The target, the Pseudomonadota UPF0225 protein ASF90_15205, had the sequence: MANSASTDPCPCGRPADYARCCGLYHAGAAAPDAETLMRSRYSAYVRRDVDYLLASWHPSTRPAELSLDEGGRTTWLGLTIQRASVTGEDTAEVVFLARYRIGGGSAVRMTEHSRFVREDGRWHYLDAR

The starting design, a 90-residue minibinder, had the sequence: NKEKTLNKVKKEITKILHKLYKKNHISPFEAIKDLVIIIEVLEEEFSKLKDDEVTKGVIKKIMKKMKKLAEKKVKKKAKALKKQKKKKKQ

Predicted complex (target, then binder):
């Protein structure tokens, strides 16, 4: 049986290498649901992929610019999806917990209730409630 | 000690920032750079202190300064979001 130790595990927490997980969506594949889109956006924050974050944002709420931690002070420690709910034919919500640390010190936990919409067959991030 | 106190203050200011951003519907993801900047300023303030200078009064003053910086950054982001939302409705 092949060694299951990943050389580039996907940051999103699913048991796969990045290239076969969130990397598919970063390369252009449409996420099949809002949870998968949320996971791909978390991975994009970990990898500081500003272009993907902006492209996956719904135009009505997309910020004009997005500045990320270029100095690398942020250490991402994990993502837990607490709930994913379809709220309409083309709408969904995800509640998640992310853990991170800035510099030294203790991990910080944050939760977010995120809304998503599907347009033209592709899910987009709408906003945080 | 000084390092343990710094870590407690980092956690406290981060909690304050999370509350401010959530109140304004700003995801911490969008504010990460601002959080890093605030933490770096905090670390700079602590680097100037000797162990015997880490007193309750000094910590209170530093926290007040960090809170004001956080409020300024959140206000700026909230204003930018309102302006952007107004333009997109046209």
């Amino acid at each position: 049986m092949a060694n299951s130790a990943s050389t580039d595990p996907c940051p999103c927490g699913r048991p796969a290498d990045y290239a076969r997980c969130c990397g598919l969506y970063h390369a252009g594949a449409a996420a099949p649901d809002a949870e998968t889109l949320m996971r791909s956006r978390y991975s994009a924050y970990v990898r500081r992929d500003v272009d993907y974050l902006l492209a996956s944002w719904h135009p009505s709420t997309r910020p004009a610019e997005l500045s990320l931690d270029e100095g690398g002070r942020t250490t991402w420690l994990g993502l837990t999806i607490q709930r994913a709910s379809v709220t309409g034919e083309d709408t969904a919500e995800v509640v998640f917990l992310a853990r991170y640390r800035i510099g030294g010190g203790s991990a910080v936990r944050m939760t977010e209730h995120s809304r998503f919409v599907r347009e033209d067959g592709r899910w987009h991030y709408l906003d945080a409630r | 000690n000084k390092e343990k106190t710094l870590n407690k203050v980092k956690k406290e200011i981060t909690k304050i920032l999370h509350k401010l951003y959530k109140k304004n519907h700003i995801s911490p993801f969008e504010a990460i750079k601002d959080l890093v900047i605030i933490i770096e300023v905090l670390e700079e303030e602590f680097s100037k202190l000797k162990d015997d200078e880490v007193t309750k009064g000094v910590i209170k003053k530093i926290m007040k300064k960090m809170k004001k910086l956080a409020e300024k950054k959140v206000k700026k982001k909230a204003k930018a979001l309102k302006k952007q939302k107004k333009k997109k409705k046209q």

The site centred on a hydrophobic pocket lined by target Met38, Tyr42, Tyr45, Trp76, Phe96 and Met110, with Tyr100, Ile102, Arg73 and Glu112 nearby. The binder's second helix lay across it, while the first met the target's strands and the third reached a loop around target Pro63. All binding outcomes were predicted from complexes that were themselves modelled, not measured.

## Step 1: E30W, E40D, E43M

In the second helix, E30W replaced a glutamate resting on target Trp57, while E40D and E43M altered salt bridges to target Arg73. Predicted affinity held steady, and the start remained the working design. The tryptophan added target Pro63 and the aspartate kept its bridge, perhaps offsetting the bridge that methionine could not form.

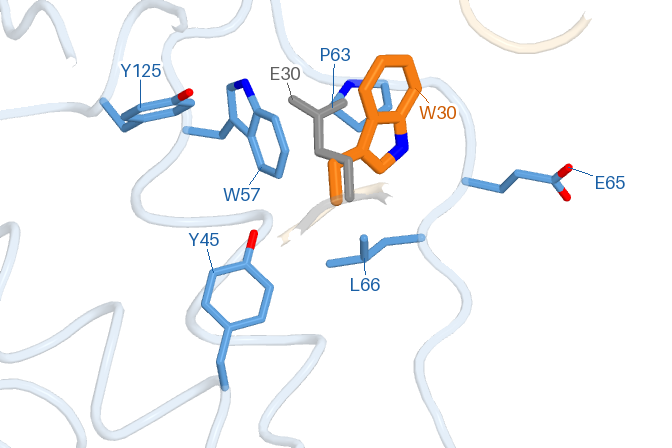
E30W near target Trp57 and Pro63, with the old side chain gray, the new one orange and target residues blue. Only one of the repeated predictions is pictured each time, with dashes for its possible hydrogen bonds; only those that persist from model to model count as bonds in the text.

## Step 2: K10L, L35V

K10L removed a first-helix positive charge near target Arg73, and L35V shortened a second-helix leucine touching target Ile102. Binding was predicted to change little. Neither new residue made appreciable contact, suggesting that both positions were peripheral.

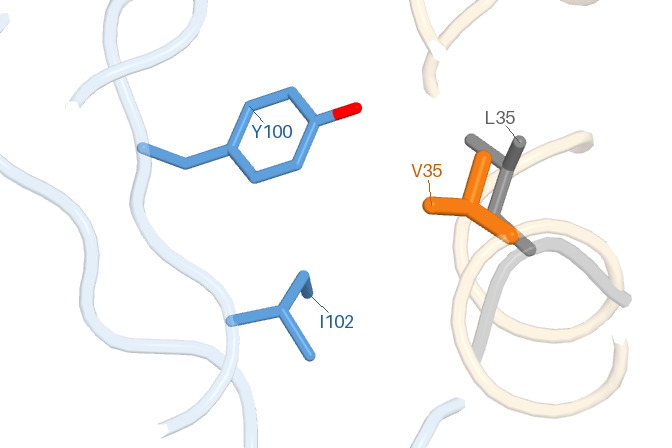
L35V beside target Tyr100 and Ile102.

## Step 3: H18F, E30W

H18F replaced a first-helix histidine that hydrogen-bonded to target Tyr100 and touched Met110, and E30W recurred beside target Trp57. The pair was predicted to weaken binding. Phenylalanine kept the packing without the hydrogen bond, while tryptophan lay on target Pro63 and Leu66 instead of Trp57. Either difference may have mattered.

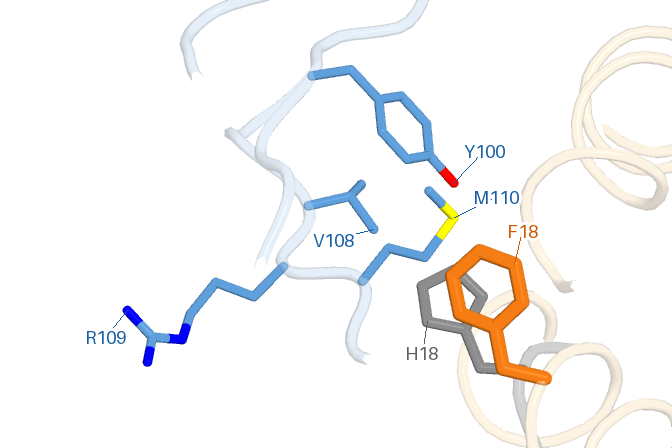
H18F among target Tyr100, Val108 and Met110.

## Step 4: N7Y, F29Y, I32M

N7Y changed a first-helix residue grazing target Gly104. In the second helix, F29Y altered the pocket's occupant and I32M an isoleucine against target Trp76 and Tyr100. Predicted affinity fell. Despite new contacts with target Ser106 and Thr74, binder Tyr29 lacked those with target Met38 and Tyr42, possibly because its hydroxyl suited the pocket poorly.

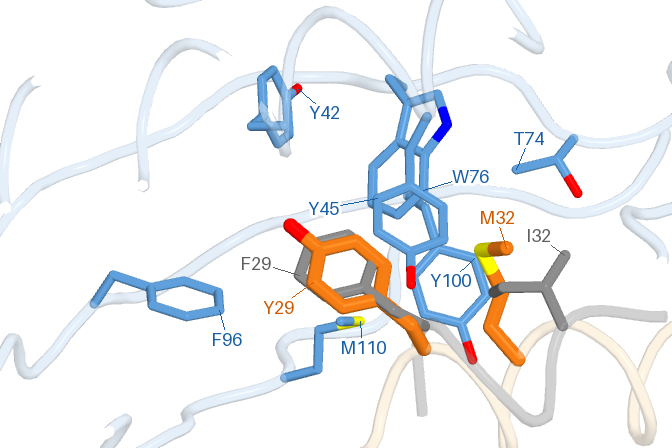
F29Y and I32M with target Tyr45, Trp76, Phe96 and Tyr100.

## Step 5: K22R, K33I, V36Q

K22R changed a first-helix lysine grazing target Thr111. In the second helix, K33I replaced a lysine on target Ser67 and Leu68, and V36Q a valine on target Asp69, Arg73 and Ile102. The variant was expected to be a weaker binder. Glutamine hydrogen-bonded to target Asp69 and Thr74, but the other two made little contact. The new bonds may not have repaid the cost of desolvating an amide.

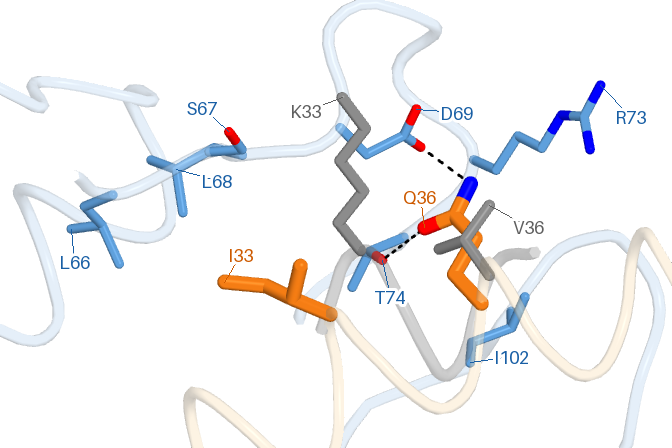
V36Q and K33I near target Ser67, Leu68, Asp69 and Thr74.

## Step 6: P28L, Q84E

P28L replaced the proline opening the second helix, against target Met110. Q84E changed a third-helix glutamine bonded to the backbone of target Arg62 and Ala64. Predicted affinity rose, and both substitutions entered the working design. Leucine kept the packing and gained a backbone hydrogen bond to target Glu112, plausibly through the amide hydrogen that proline lacks. The glutamate lost the glutamine's bonds, making P28L the likelier contributor, though neither was tested alone.

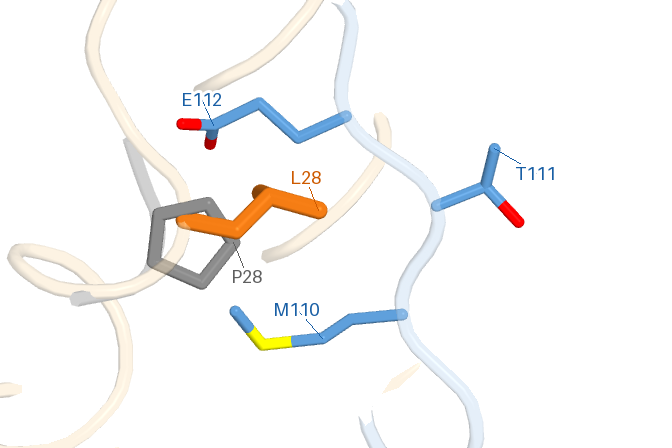
P28L beside target Met110, Thr111 and Glu112.

## Step 7: S27A, E40I

S27A removed a loop hydroxyl bonded to target Glu112, and E40I replaced a glutamate now only brushing target Arg73. Together they were predicted to weaken binding. Isoleucine settled against that arginine, but alanine made only glancing contact. Serine often caps the start of a helix, so its loss may have cost more than one bond.

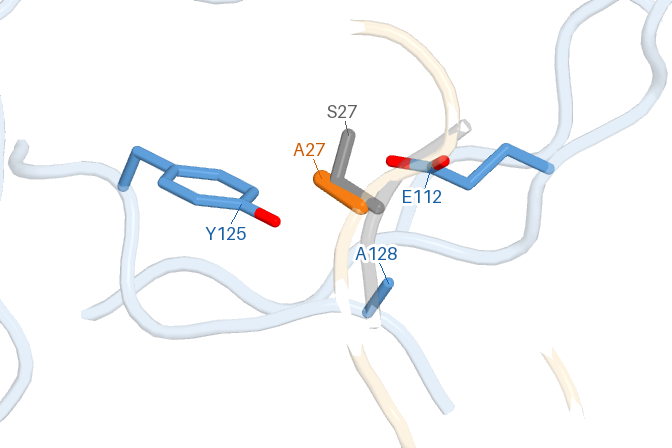
S27A near target Glu112, Tyr125 and Ala128.

## Step 8: K11L, I32K, K88T

K11L changed a lysine grazing target Ser106, I32K an isoleucine on target Thr74, Trp76 and Tyr100, and K88T a lysine bonded to the backbone of target Pro59 and Arg62. Predicted affinity fell. Leucine found no stable partner, threonine lost the backbone bonds, and the new lysine brought charge against aromatic rings, probably at a desolvation cost.

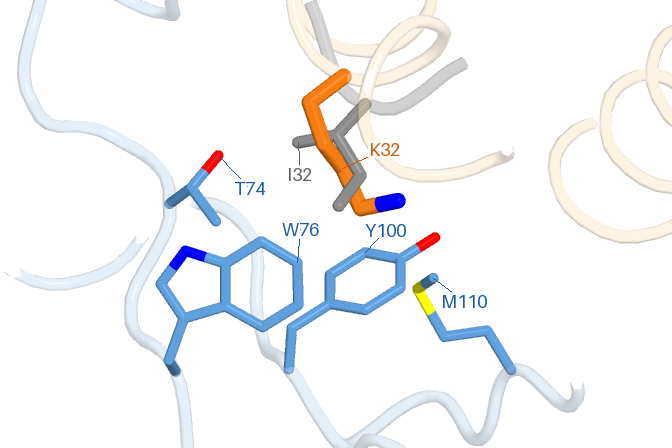
I32K against target Thr74, Trp76 and Tyr100.

## Step 9: K22R, L35R, V36A

K22R replaced a lysine now bonded to the backbone of target Thr111, while L35R and V36A changed residues covering target Ile102. Expected binding stayed about level. Binder Arg22 kept the bond and reached target Arg129, and binder Arg35 met target Val108. These gains perhaps balanced the alanine's disengagement and the separation of binder His18 from target Tyr100.

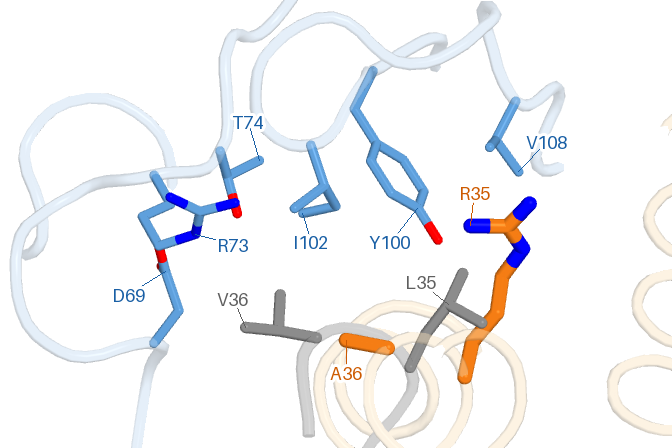
L35R and V36A near target Tyr100, Ile102 and Val108.

## Step 10: T14A, I26L, K33P

T14A shortened a first-helix threonine on target Val108, I26L changed a loop residue grazing target Ala128, and K33P replaced a lysine bonded to target Ser67. Predicted affinity scarcely moved. The first two retained their contacts, and proline rested on target Leu68. Proline usually strains a helix, and the contacts did not explain its tolerance here.

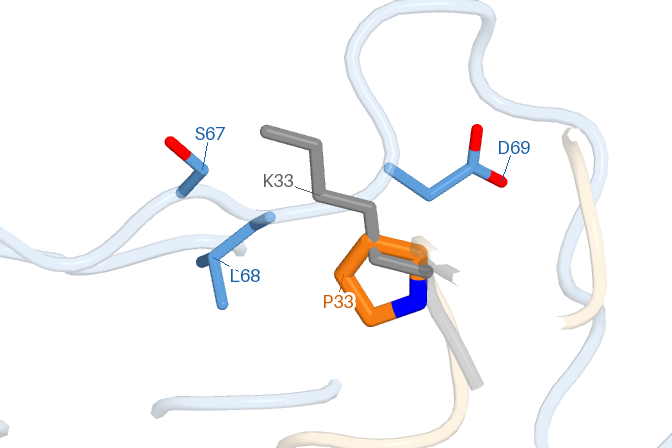
K33P beside target Ser67, Leu68 and Asp69.

## Step 11: F29H, V36T, E43R

F29H changed the pocket phenylalanine, V36T the valine on target Asp69, Arg73 and Ile102, and E43R a glutamate paired with target Arg73. The result was expected to be a far weaker binder. The binder shifted, histidine kept only target Tyr45 of the original pocket contacts, and arginine faced a like charge. Lost burial and repulsion probably combined.

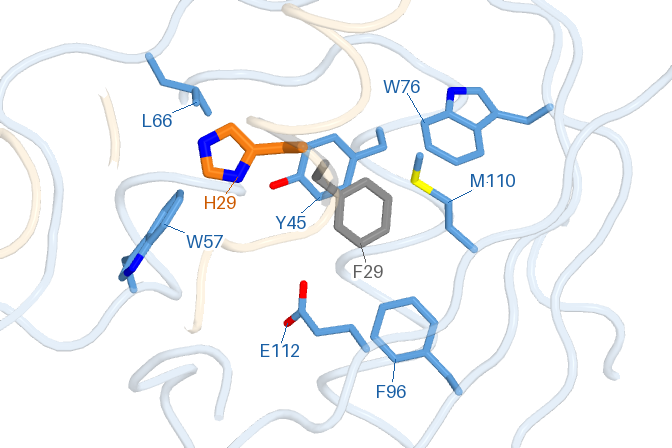
F29H with target Tyr45, Trp57, Leu66 and Trp76.

## Step 12: K22Q, S27Y, F29D

K22Q and S27Y replaced the hydrogen-bond partners of target Thr111 and Glu112, respectively, and F29D replaced the pocket's occupant. Predicted affinity fell sharply. Glutamine preserved its bond, but tyrosine turned to target Trp57, Tyr125 and Asp127. Aspartate touched only target Tyr45 and Leu66, consistent with the high cost of burying a carboxylate.

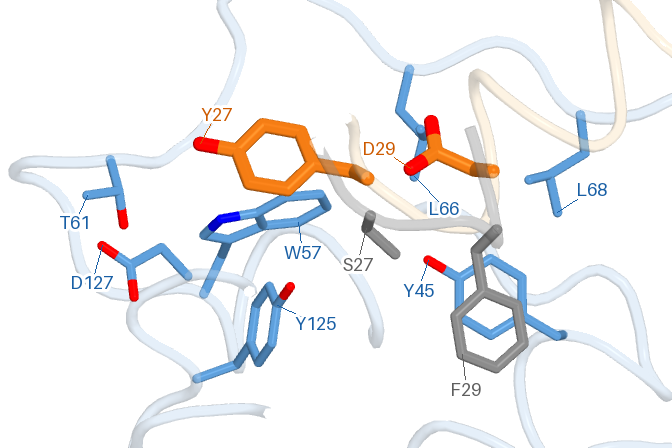
F29D and S27Y among target Tyr45, Trp57, Leu66 and Tyr125.

## Step 13: F29S, E40L

F29S removed the ring from the pocket, and E40L replaced the glutamate brushing target Arg73. Binding was predicted to remain similar. Serine hydrogen-bonded to target Arg41 and Tyr45, and leucine lay against target Arg73. These contacts may have compensated for both the lost packing and the lost bond between binder Ser27 and target Glu112.

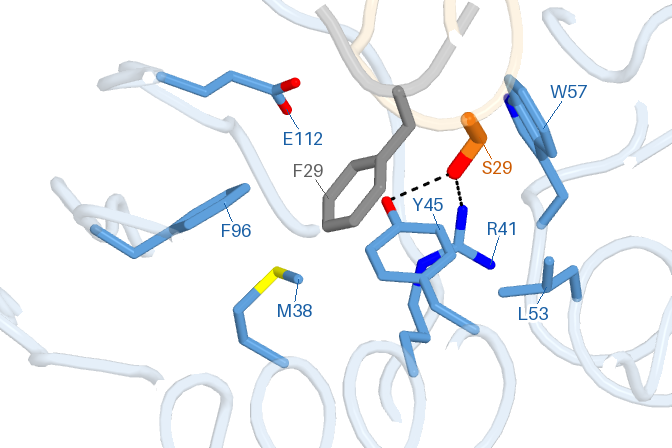
F29S near target Arg41, Tyr45 and Trp57.

## Step 14: H18M, K22P

In the first helix, H18M replaced the histidine on target Tyr100 and Met110, and K22P the lysine bonded to target Thr111. They were predicted to weaken binding greatly. Both hydrogen bonds disappeared and only marginal contact remained at either position. Proline may also have distorted the helix.

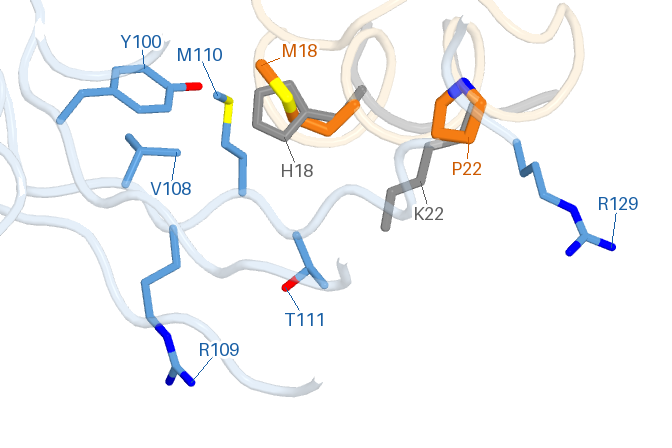
H18M and K22P with target Tyr100, Met110 and Thr111.

## Step 15: S27W, L28Y

S27W and L28Y enlarged two residues bonded to target Glu112, the leucine also touching target Met110. A large fall in predicted affinity followed. Both rings packed extensively and the bonds to that glutamate persisted, although binder Lys22 lost its bond to target Thr111. The contacts did not account for so large a fall; crowding was one possibility.

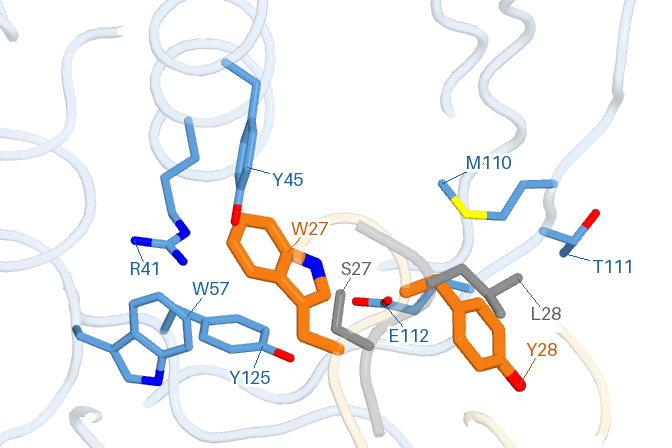
S27W and L28Y among target Tyr45, Trp57, Met110 and Glu112.

## Step 16: F29I, I32G

F29I shrank the pocket residue, and I32G removed the side chain on target Thr74, Trp76 and Tyr100. This design was expected to be a much weaker binder. Isoleucine fell short of target Met38 and Tyr42, while glycine gave up the aromatic contacts and probably loosened the helix.

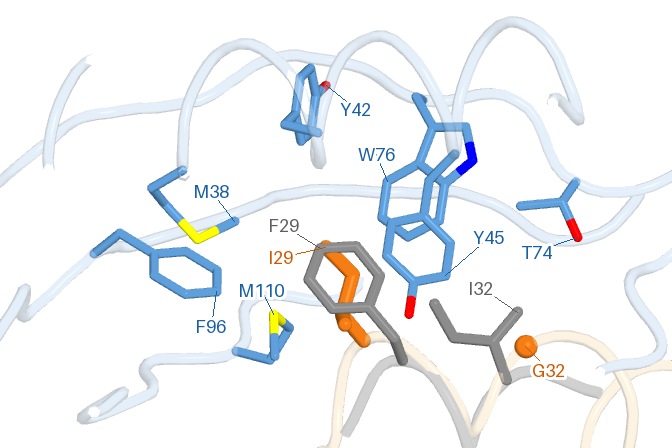
F29I and I32G near target Met38, Tyr42, Trp76 and Phe96.

## Step 17: L28R, L35V, K85M

L28R replaced the leucine at target Met110 and Glu112, L35V one on target Tyr100 and Ile102, and K85M a third-helix lysine without a stable partner. They were predicted to strengthen binding and joined the working design. Arginine kept the leucine's contacts, adding a salt bridge to target Glu112 and a hydrogen bond to the backbone of target Arg129. Methionine met target Thr61, while valine made little contact. Arginine's aliphatic stem and charged tip plausibly suited its mixed surroundings, though its effect was not isolated.

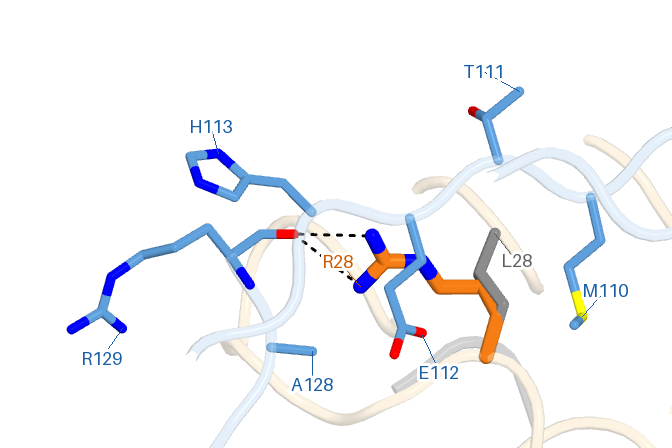
L28R with target Met110, Glu112 and Arg129.

## The resulting interface

The best design overall had the sequence: NKEKTLNKVKKEITKILHKLYKKNHISRFEAIKDVVIIIEVLEEEFSKLKDDEVTKGVIKKIMKKMKKLAEKKVKKKAKALKKEMKKKKQ

It differed from the start by P28R, L35V, Q84E and K85M, and was predicted to bind far more strongly, through a confidently modelled interface.

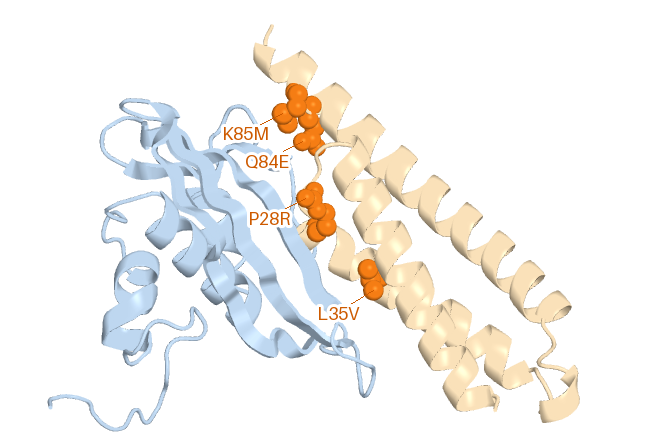
The final complex, with the target pale blue, the binder pale orange and side chains that differ from the start as orange spheres.

Because substitutions always came in groups, preferences at single positions remained inferences. The predictions favored a hydrophobic centre on the binder, with Phe29 in the pocket and Ile32 against target Trp76 and Tyr100. Beside it, they favored a small hydrogen-bonding residue at binder position 27, arginine at 28 facing target Glu112, and histidine at 18 facing target Tyr100. At the edges, the best design retained acidic residues at 40 and 43 opposite target Arg73, and a lysine at 88 bonded to the target's loop backbone.

The predictions disfavored variants with bulky aromatics at binder positions 27 and 28, lysine, methionine or glycine at 32, proline at 22, or a positive charge at 43. They also argued against replacing binder Phe29: only serine, with new hydrogen bonds and accompanied by E40L, did so without a predicted loss.